# Side-chain replacements in a nanobody against an archaeal protein kinase

The target is a non-specific serine/threonine protein kinase from the TACK group of archaea.

Target sequence: MWIVVLAFRERVEKKLHEEEKEYEIEQLMKEKRSEEYEVLEEVFDRSTLMVIYDFMNSGTIDRIYGVVKAGKESRVYWGKDKAGNELAIKIYLTVSAEFRKGMLKYIEGDPRFKNVKRDTRSLIFAWAQKEFKNLEQALAAKVRVPKPIAVRNNVLIMEFIGKNGIGAPSMKEQPPENPERIYKMLITYLKRLYQKAELVHGDLSEYNIMIWKGRPVLFDMSQAVPLSHPMADFLLNRDIANINRFFHRLGVKVLPPNEFHRVVTGIGSA

Starting nanobody, numbered sequentially along the chain: QVQLVESGGGLVQVGGSLRLSCVVSGSLFSLALVGWYRQAPGKRREMVADIGILSPPEYAGSVKGRFTISRDNAKKTSYLQMNNVKPEDTGVYYCRLLGSGDYWGQGTQVTVSS

The predicted pose of the binder on its target:
Amino acid sequence: MWIVVLAFRERVEKKLHEEEKEYEIEQLMKEKRSEEYEVLEEVFDRSTLMVIYDFMNSGTIDRIYGVVKAGKESRVYWGKDKAGNELAIKIYLTVSAEFRKGMLKYIEGDPRFKNVKRDTRSLIFAWAQKEFKNLEQALAAKVRVPKPIAVRNNVLIMEFIGKNGIGAPSMKEQPPENPERIYKMLITYLKRLYQKAELVHGDLSEYNIMIWKGRPVLFDMSQAVPLSHPMADFLLNRDIANINRFFHRLGVKVLPPNEFHRVVTGIGSA
Amino acid sequence: QVQLVESGGGLVQVGGSLRLSCVVSGSLFSLALVGWYRQAPGKRREMVADIGILSPPEYAGSVKGRFTISRDNAKKTSYLQMNNVKPEDTGVYYCRLLGSGDYWGQGTQVTVSS
Repeated sequence: MWIVVLAFRERVEKKLHEEEKEYEIEQLMKEKRSEEYEVLEEVFDRSTLMVIYDFMNSGTIDRIYGVVKAGKESRVYWGKDKAGNELAIKIYLTVSAEFRKGMLKYIEGDPRFKNVKRDTRSLIFAWAQKEFKNLEQALAAKVRVPKPIAVRNNVLIMEFIGKNGIGAPSMKEQPPENPERIYKMLITYLKRLYQKAELVHGDLSEYNIMIWKGRPVLFDMSQAVPLSHPMADFLLNRDIANINRFFHRLGVKVLPPNEFHRVVTGIGSA
Repeated sequence: QVQLVESGGGLVQVGGSLRLSCVVSGSLFSLALVGWYRQAPGKRREMVADIGILSPPEYAGSVKGRFTISRDNAKKTSYLQMNNVKPEDTGVYYCRLLGSGDYWGQGTQVTVSS
């Protein structure tokens, strides 16, 4: 009798706590004109806060500390799960007109995302799902990417590449000490991505490659497309050109573009 | 241009109280982790407290229960309330803002006298 009453009270107390959190979010939204609300609006909108609270209730997220990378269309936050593992929490916020056109090109040619509605909300959700799927496929092909953990709506949770809220530097910020070794590893990554994951990265450059524990990490898989995508070969050649330009500037004797392409695709080599 | 200015340091008697303030300009304060660190003479800089955007405050074991960190996003200010201070709390206290960059203030001296 008392044990059943205590269990019932505990369930009621949990429900009331959840309702208090939802009410708190609603009060913040209603106080839109306050200086604090204006700043909180830049952090999370109401629907995003509900997704975050759902992840906190499930234990996928325990803490969110602050932003560590800010862009026009998305932000990455540093957090932790209950076990203390560091998380990157990427939140897609908005879509510029130019970014929207780019998103449609990648989504429309991707058979994994047929029948995506063209409204901003649907595009943002599809883009987050696309990045999660691309991360899963790259990881399975043994390409070093942030391990994907969860995705819901506009919220993507993945491994934090760095320590104590300080992200690993990009290759732009800190060029590699042994650029020839890193160049060869990137050729191997593109080969694995192409041949095993059947993906082309589509936006590879020194700005979205980190160096962490002596290895390159590809941290923006959002634009990656399957090999069946009409733009796949164009995007592969662009990736090759970007990588070669960067490593050439560092003094590396880079592969000619056609040879690099043959190594990656396996066409004409073996 | 991000600037952090600490204030409120000074001389305080053992068992007394002191409130440090850190005013931040030129950043999105509400999006960042705010922290307080201290450095005693001859020792390394150590974390005292920090507070995130959706996290409870966190404290070093040596100050838990005596110090309280808070933030006022409208004023872009963080506070460190120091209660029941001890001689070992003596040092230079630094404000830290960790967001899209990692920023430090110049520090404010706290001296606990017996």

All structures and binding effects described here come from computation, and none has been measured.

## 1. What happens with G to F at position 52?

The binder's G52, in CDR2, only grazes the target's I64 and Y65. With phenylalanine there, the design ranks far lower, and the starting nanobody remains the parent sequence. The variant cannot be placed reliably on the target. A ring may not fit where glycine lies so close to the target's strand, or the loop may need glycine's backbone freedom.

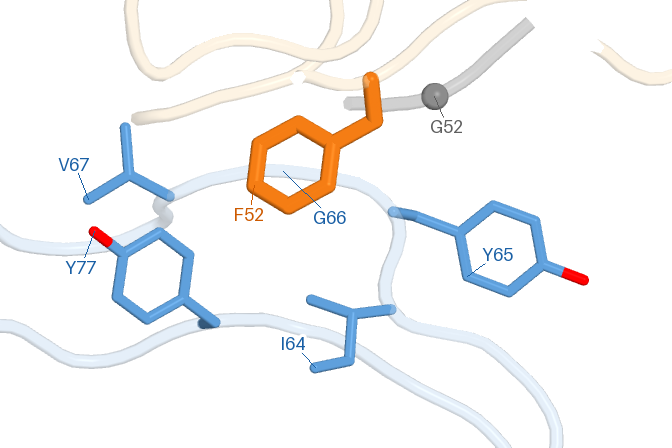
G to F at binder position 52 near target I64, Y65 and V67, with the old side chain gray, the new one orange and target residues blue. The close-ups each come from a single predicted structure, whose polar contacts are dashed; a bond that most other predictions lack is treated as absent in the text.

## 2. How does L to A at position 31 fare?

In CDR1, the binder's L31 rests against the target's V43 and V67 and forms a backbone hydrogen bond with V67. The alanine variant is a better predicted binder and becomes the parent sequence. A31 keeps these contacts while the binder shifts on the target. A methyl group seems sufficient to reach the valines, and removing the branched side chain may let the loop settle more comfortably.

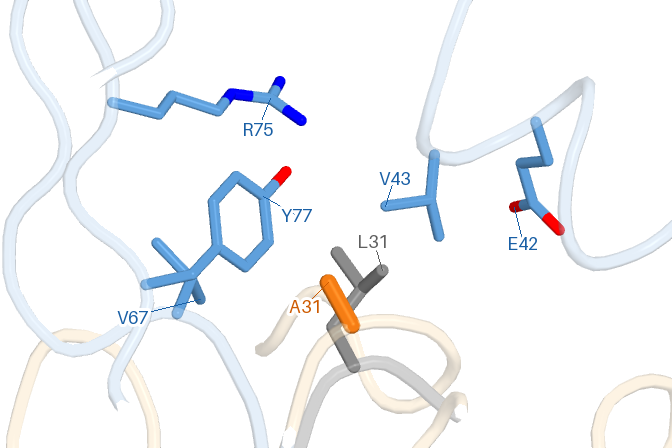
L to A at binder position 31, with target V43, V67 and R75.

## 3. What does L to W at position 98 do?

The binder's L98, in CDR3, lies against the target's W78 and G165. Tryptophan brings a large predicted loss and is not kept. No dependable bound arrangement emerges. Although two tryptophans can stack, the rigid double ring is probably too bulky for the space leucine fills.

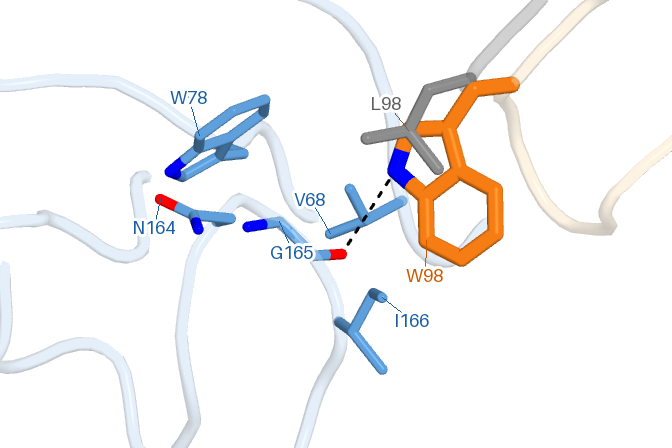
L to W at binder position 98, with target W78, N164, G165 and I166.

## 4. What follows from A to G at position 31?

The parent's A31 touches the target's V43 and V67 and bonds to the V67 backbone. Glycine ranks lower, so alanine stays. The hydrogen bond survives, but the nonpolar contacts with the valines disappear. Losing that packing, perhaps along with some loop rigidity, is the likely cost.

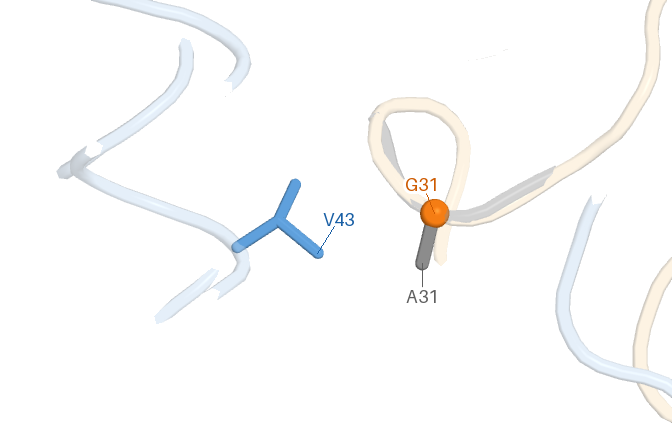
A to G at binder position 31 beside target V43, with the old binder laid onto the new pose.

## 5. How does A to P at position 31 compare?

Here again, the binder's A31 supplies a methyl group to the target's V43 and V67 and a backbone hydrogen bond to V67. The proline variant is a much poorer predicted binder and is dropped. Its position on the target is uncertain. Proline lacks an amide hydrogen and restricts backbone angles, either of which could disrupt the pairing with V67.

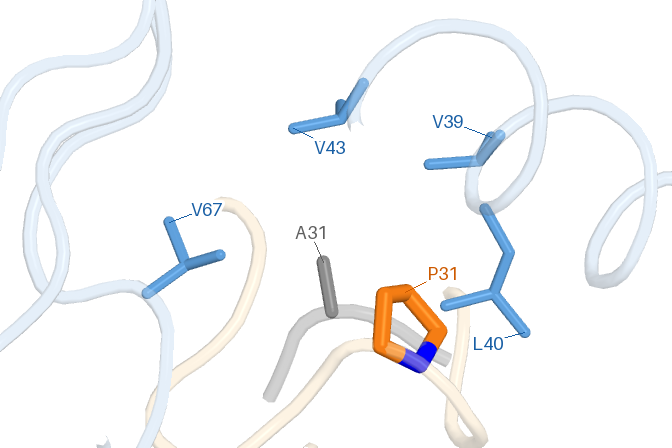
A to P at binder position 31, with target V39, L40, V43 and V67.

## 6. What comes of A to Y at position 31?

This trial puts an aromatic ring in place of the binder's alanine, which meets the target's V43 and V67. The result is a predicted gain, and Y31 enters the parent sequence.

Tyrosine retains the valine contacts and backbone bond and also reaches the target's R75. The binder shifts, bringing its S55 against the target's Y65 and its S100 into a backbone hydrogen bond with V67. Aromatic rings often sit well against arginine, so both the longer reach and the repositioning may help. Since alanine outranks leucine, size alone does not explain this position.

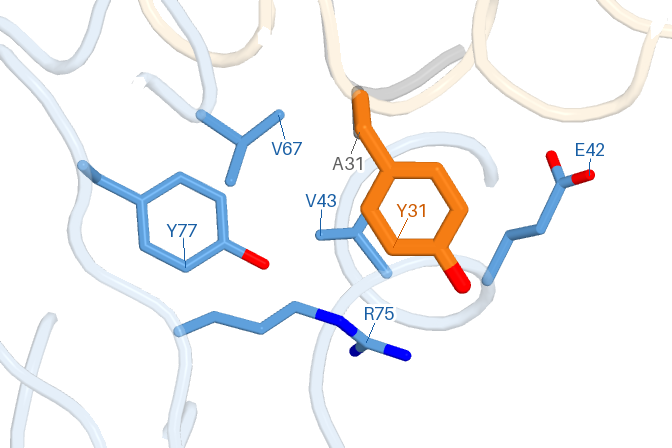
A to Y at binder position 31, with target E42, V43, V67 and R75.

## 7. What is the effect of I to F at position 53?

The binder's I53, in CDR2, nestles among the target's F44, I64, Y65, G66 and Y77, and its backbone bonds to I64 and Y65. Phenylalanine ranks far lower, leaving the parent sequence unchanged. The modelling finds no convincing complex. Both residues are hydrophobic, which points to shape: a long, flat ring may crowd a pocket that suits compact, branched isoleucine.

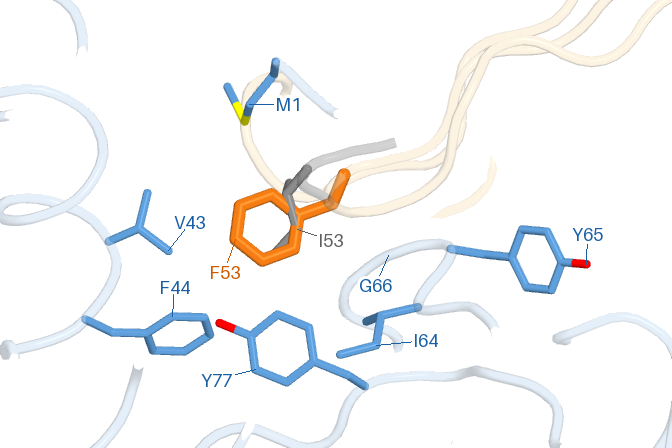
I to F at binder position 53, with target F44, I64, Y65, G66 and Y77.

## 8. What about L to I at position 28?

The binder's L28, in CDR1, makes only glancing contact with the target's V67. The variant ranks about level with the parent sequence and is not carried forward. Isoleucine brushes V67 just as lightly, so moving a branch at this edge of the interface appears to matter little.

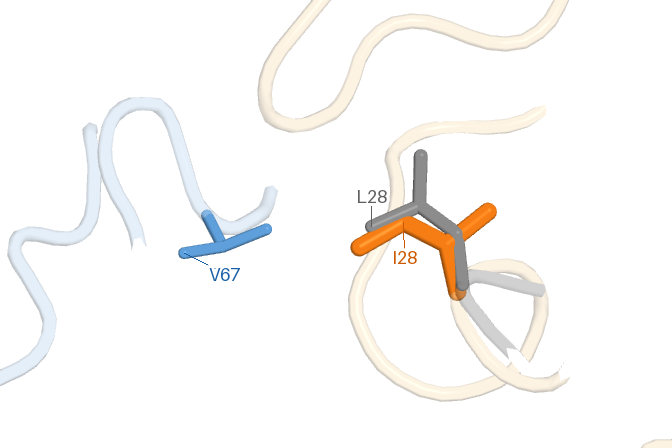
L to I at binder position 28, with target V67.

## 9. Where does L to F at position 54 lead?

In CDR2, the binder's L54 sits against the target's L40, M56 and I64, with a backbone hydrogen bond to I64. The predicted loss is large, and leucine is retained. The variant has no trustworthy placement. This patch of flexible, nonpolar side chains may accommodate leucine but lack room for a rigid ring.

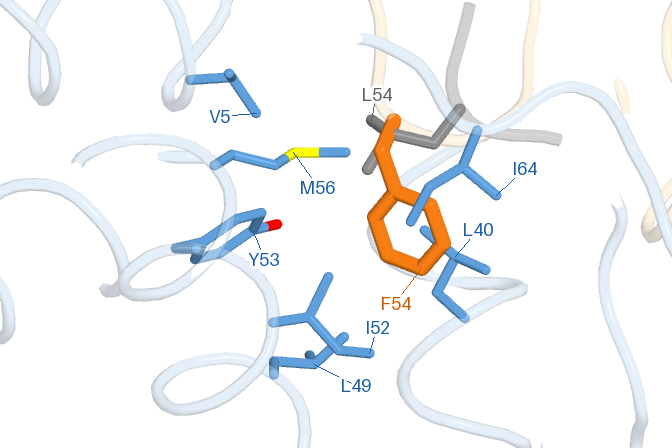
L to F at binder position 54, with target L40, I52, M56 and I64.

## 10. How does L to K at position 33 turn out?

The binder's L33, in CDR1, leans on the target's Y65 and W78. Predicted binding is essentially unchanged with lysine, and the parent keeps leucine. K33 touches the same rings, though the binder's E58 loses its hydrogen bond to Y65. Lysine's long hydrocarbon stem can plausibly stand in for leucine, and aromatic faces tolerate a nearby positive charge.

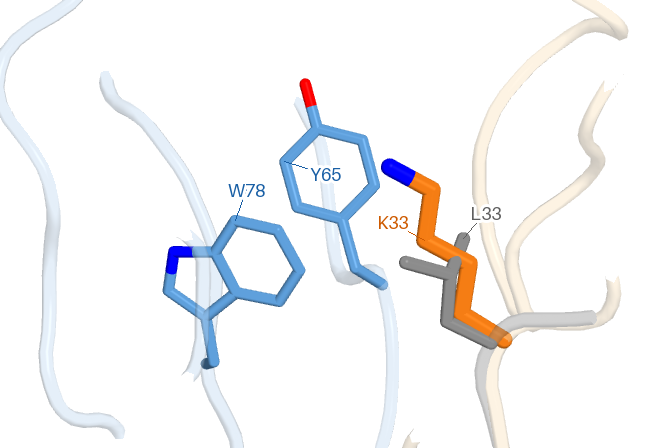
L to K at binder position 33, with target Y65 and W78.

## 11. What does S to D at position 55 bring?

The binder's S55, in CDR2, is in contact with the target's R63 and Y65. Aspartate makes a far poorer predicted binder and is set aside. One might expect a salt bridge with R63, but no reliable complex is obtained. The carboxylate may be costly to shield from water here, or be repelled by the target's nearby D62.

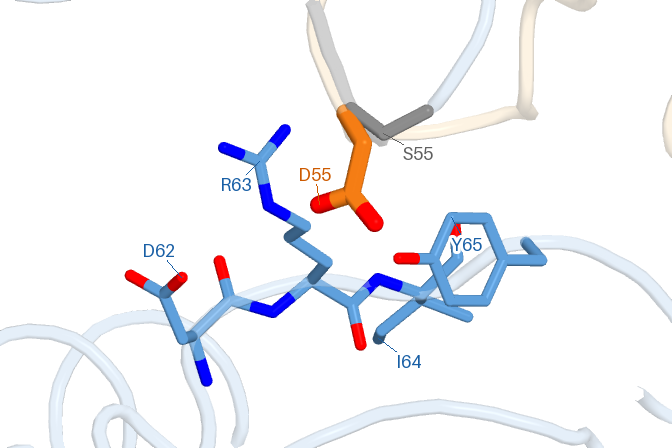
S to D at binder position 55 near target D62, R63 and Y65, with the variant laid onto the earlier design's pose.

## 12. What results from L to G at position 54?

This replacement removes the binder side chain that contacts the target's L40, M56 and I64. The design ranks lower, and L54 stays. G54 keeps the backbone bond to I64 but loses the packing. The binder's I53 picks up the target's V39 and L40, and its framework residue N73 hydrogen-bonds to the target's E42, apparently without making up the difference. Together with the phenylalanine trial, this suggests the site needs a medium-sized nonpolar group.

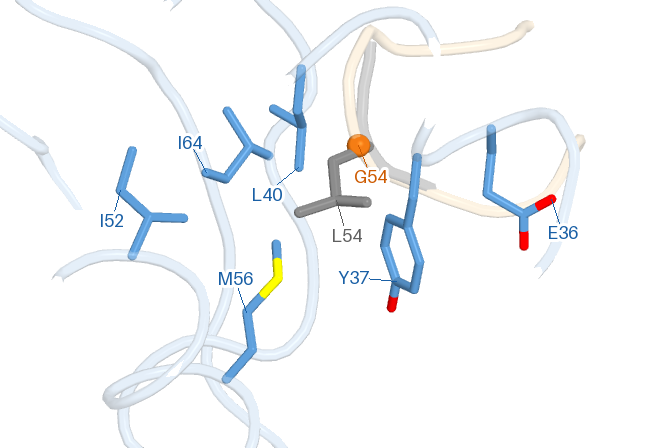
L to G at binder position 54, with target L40, I52, M56 and I64.

## 13. How does Y to F at position 31 play out?

The binder's Y31 lies against the target's V43, V67 and R75 and bonds to the V67 backbone. Removing its hydroxyl causes a large predicted loss, so tyrosine remains. The variant's binding arrangement is unresolved. The contacts do not explain this: no hydrogen bond is seen for the hydroxyl, and alanine manages without one.

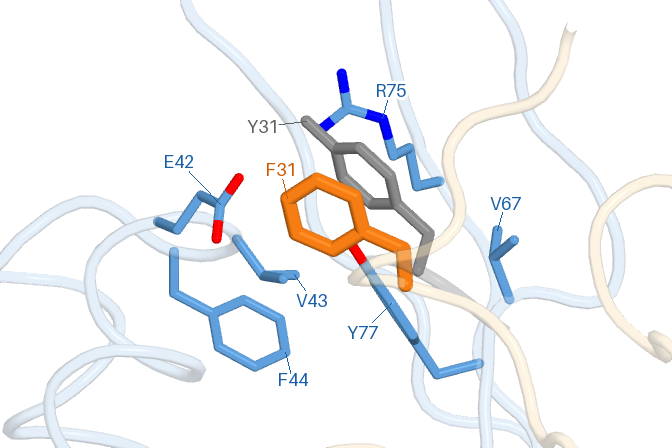
Y to F at binder position 31 near target E42, V43, V67 and R75, with the variant laid onto the earlier design's pose.

## 14. What happens with S to A at position 55?

The parent's S55 touches the target's R63 and Y65. Alanine ranks higher and is carried forward. Its contacts are the same, so they do not reveal the cause. A methyl group may suit the arginine stem and tyrosine ring better than a hydroxyl does, which would also fit the loss with aspartate.

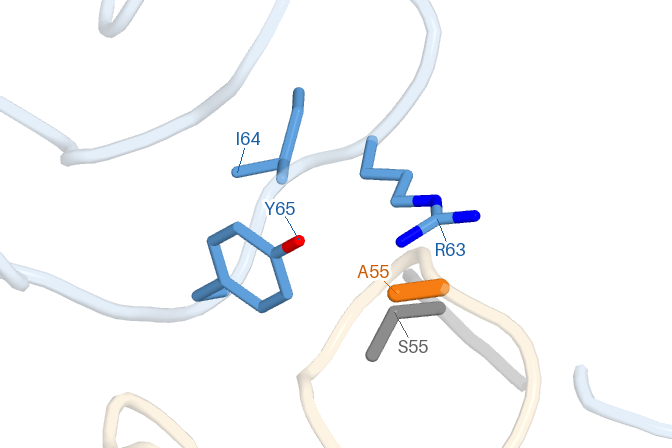
S to A at binder position 55, with target R63, I64 and Y65.

## What does this target want from a binder?

The best design differs from the start by L to Y at position 31 and S to A at position 55. It ranks far higher than the starting nanobody, and its interface is predicted with confidence.

Final sequence: QVQLVESGGGLVQVGGSLRLSCVVSGSLFSYALVGWYRQAPGKRREMVADIGILAPPEYAGSVKGRFTISRDNAKKTSYLQMNNVKPEDTGVYYCRLLGSGDYWGQGTQVTVSS

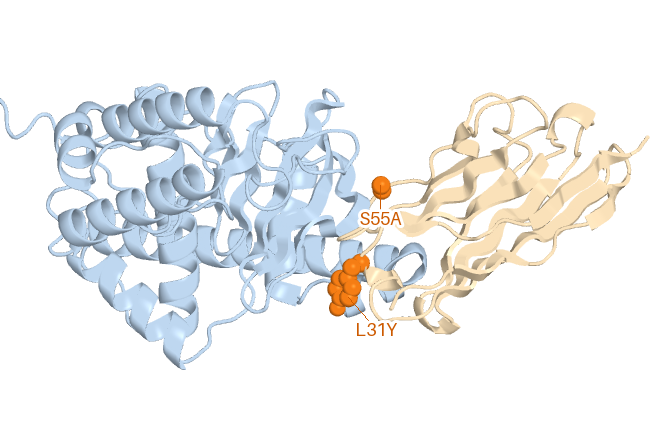
The whole final complex, with the target pale blue, the binder pale orange and the side chains that differ from the start as orange spheres.

The predictions favor backbone pairing with the target's strand from I64 to V67, surrounded by closely fitted side chains. The binder's I53 and L54 bond to the I64 and Y65 stretch, while its Y31 and S100 bond to V67.

In CDR2, they favor glycine at 52, branched nonpolar residues at 53 and 54, and small, nonpolar alanine at 55. In CDR1, tyrosine does best at 31, spanning the target's V43, V67 and R75. Position 33 accepts leucine or lysine, and 28 accepts leucine or isoleucine. In CDR3, leucine suits 98, beside the target's W78. The binder's E58 adds a salt bridge to the target's R63, though no trial replaces it.

The replacements to avoid, on these predictions, are phenylalanine at 31, 52, 53 or 54, tryptophan at 98, proline at 31, aspartate at 55, and glycine at 31 or 54.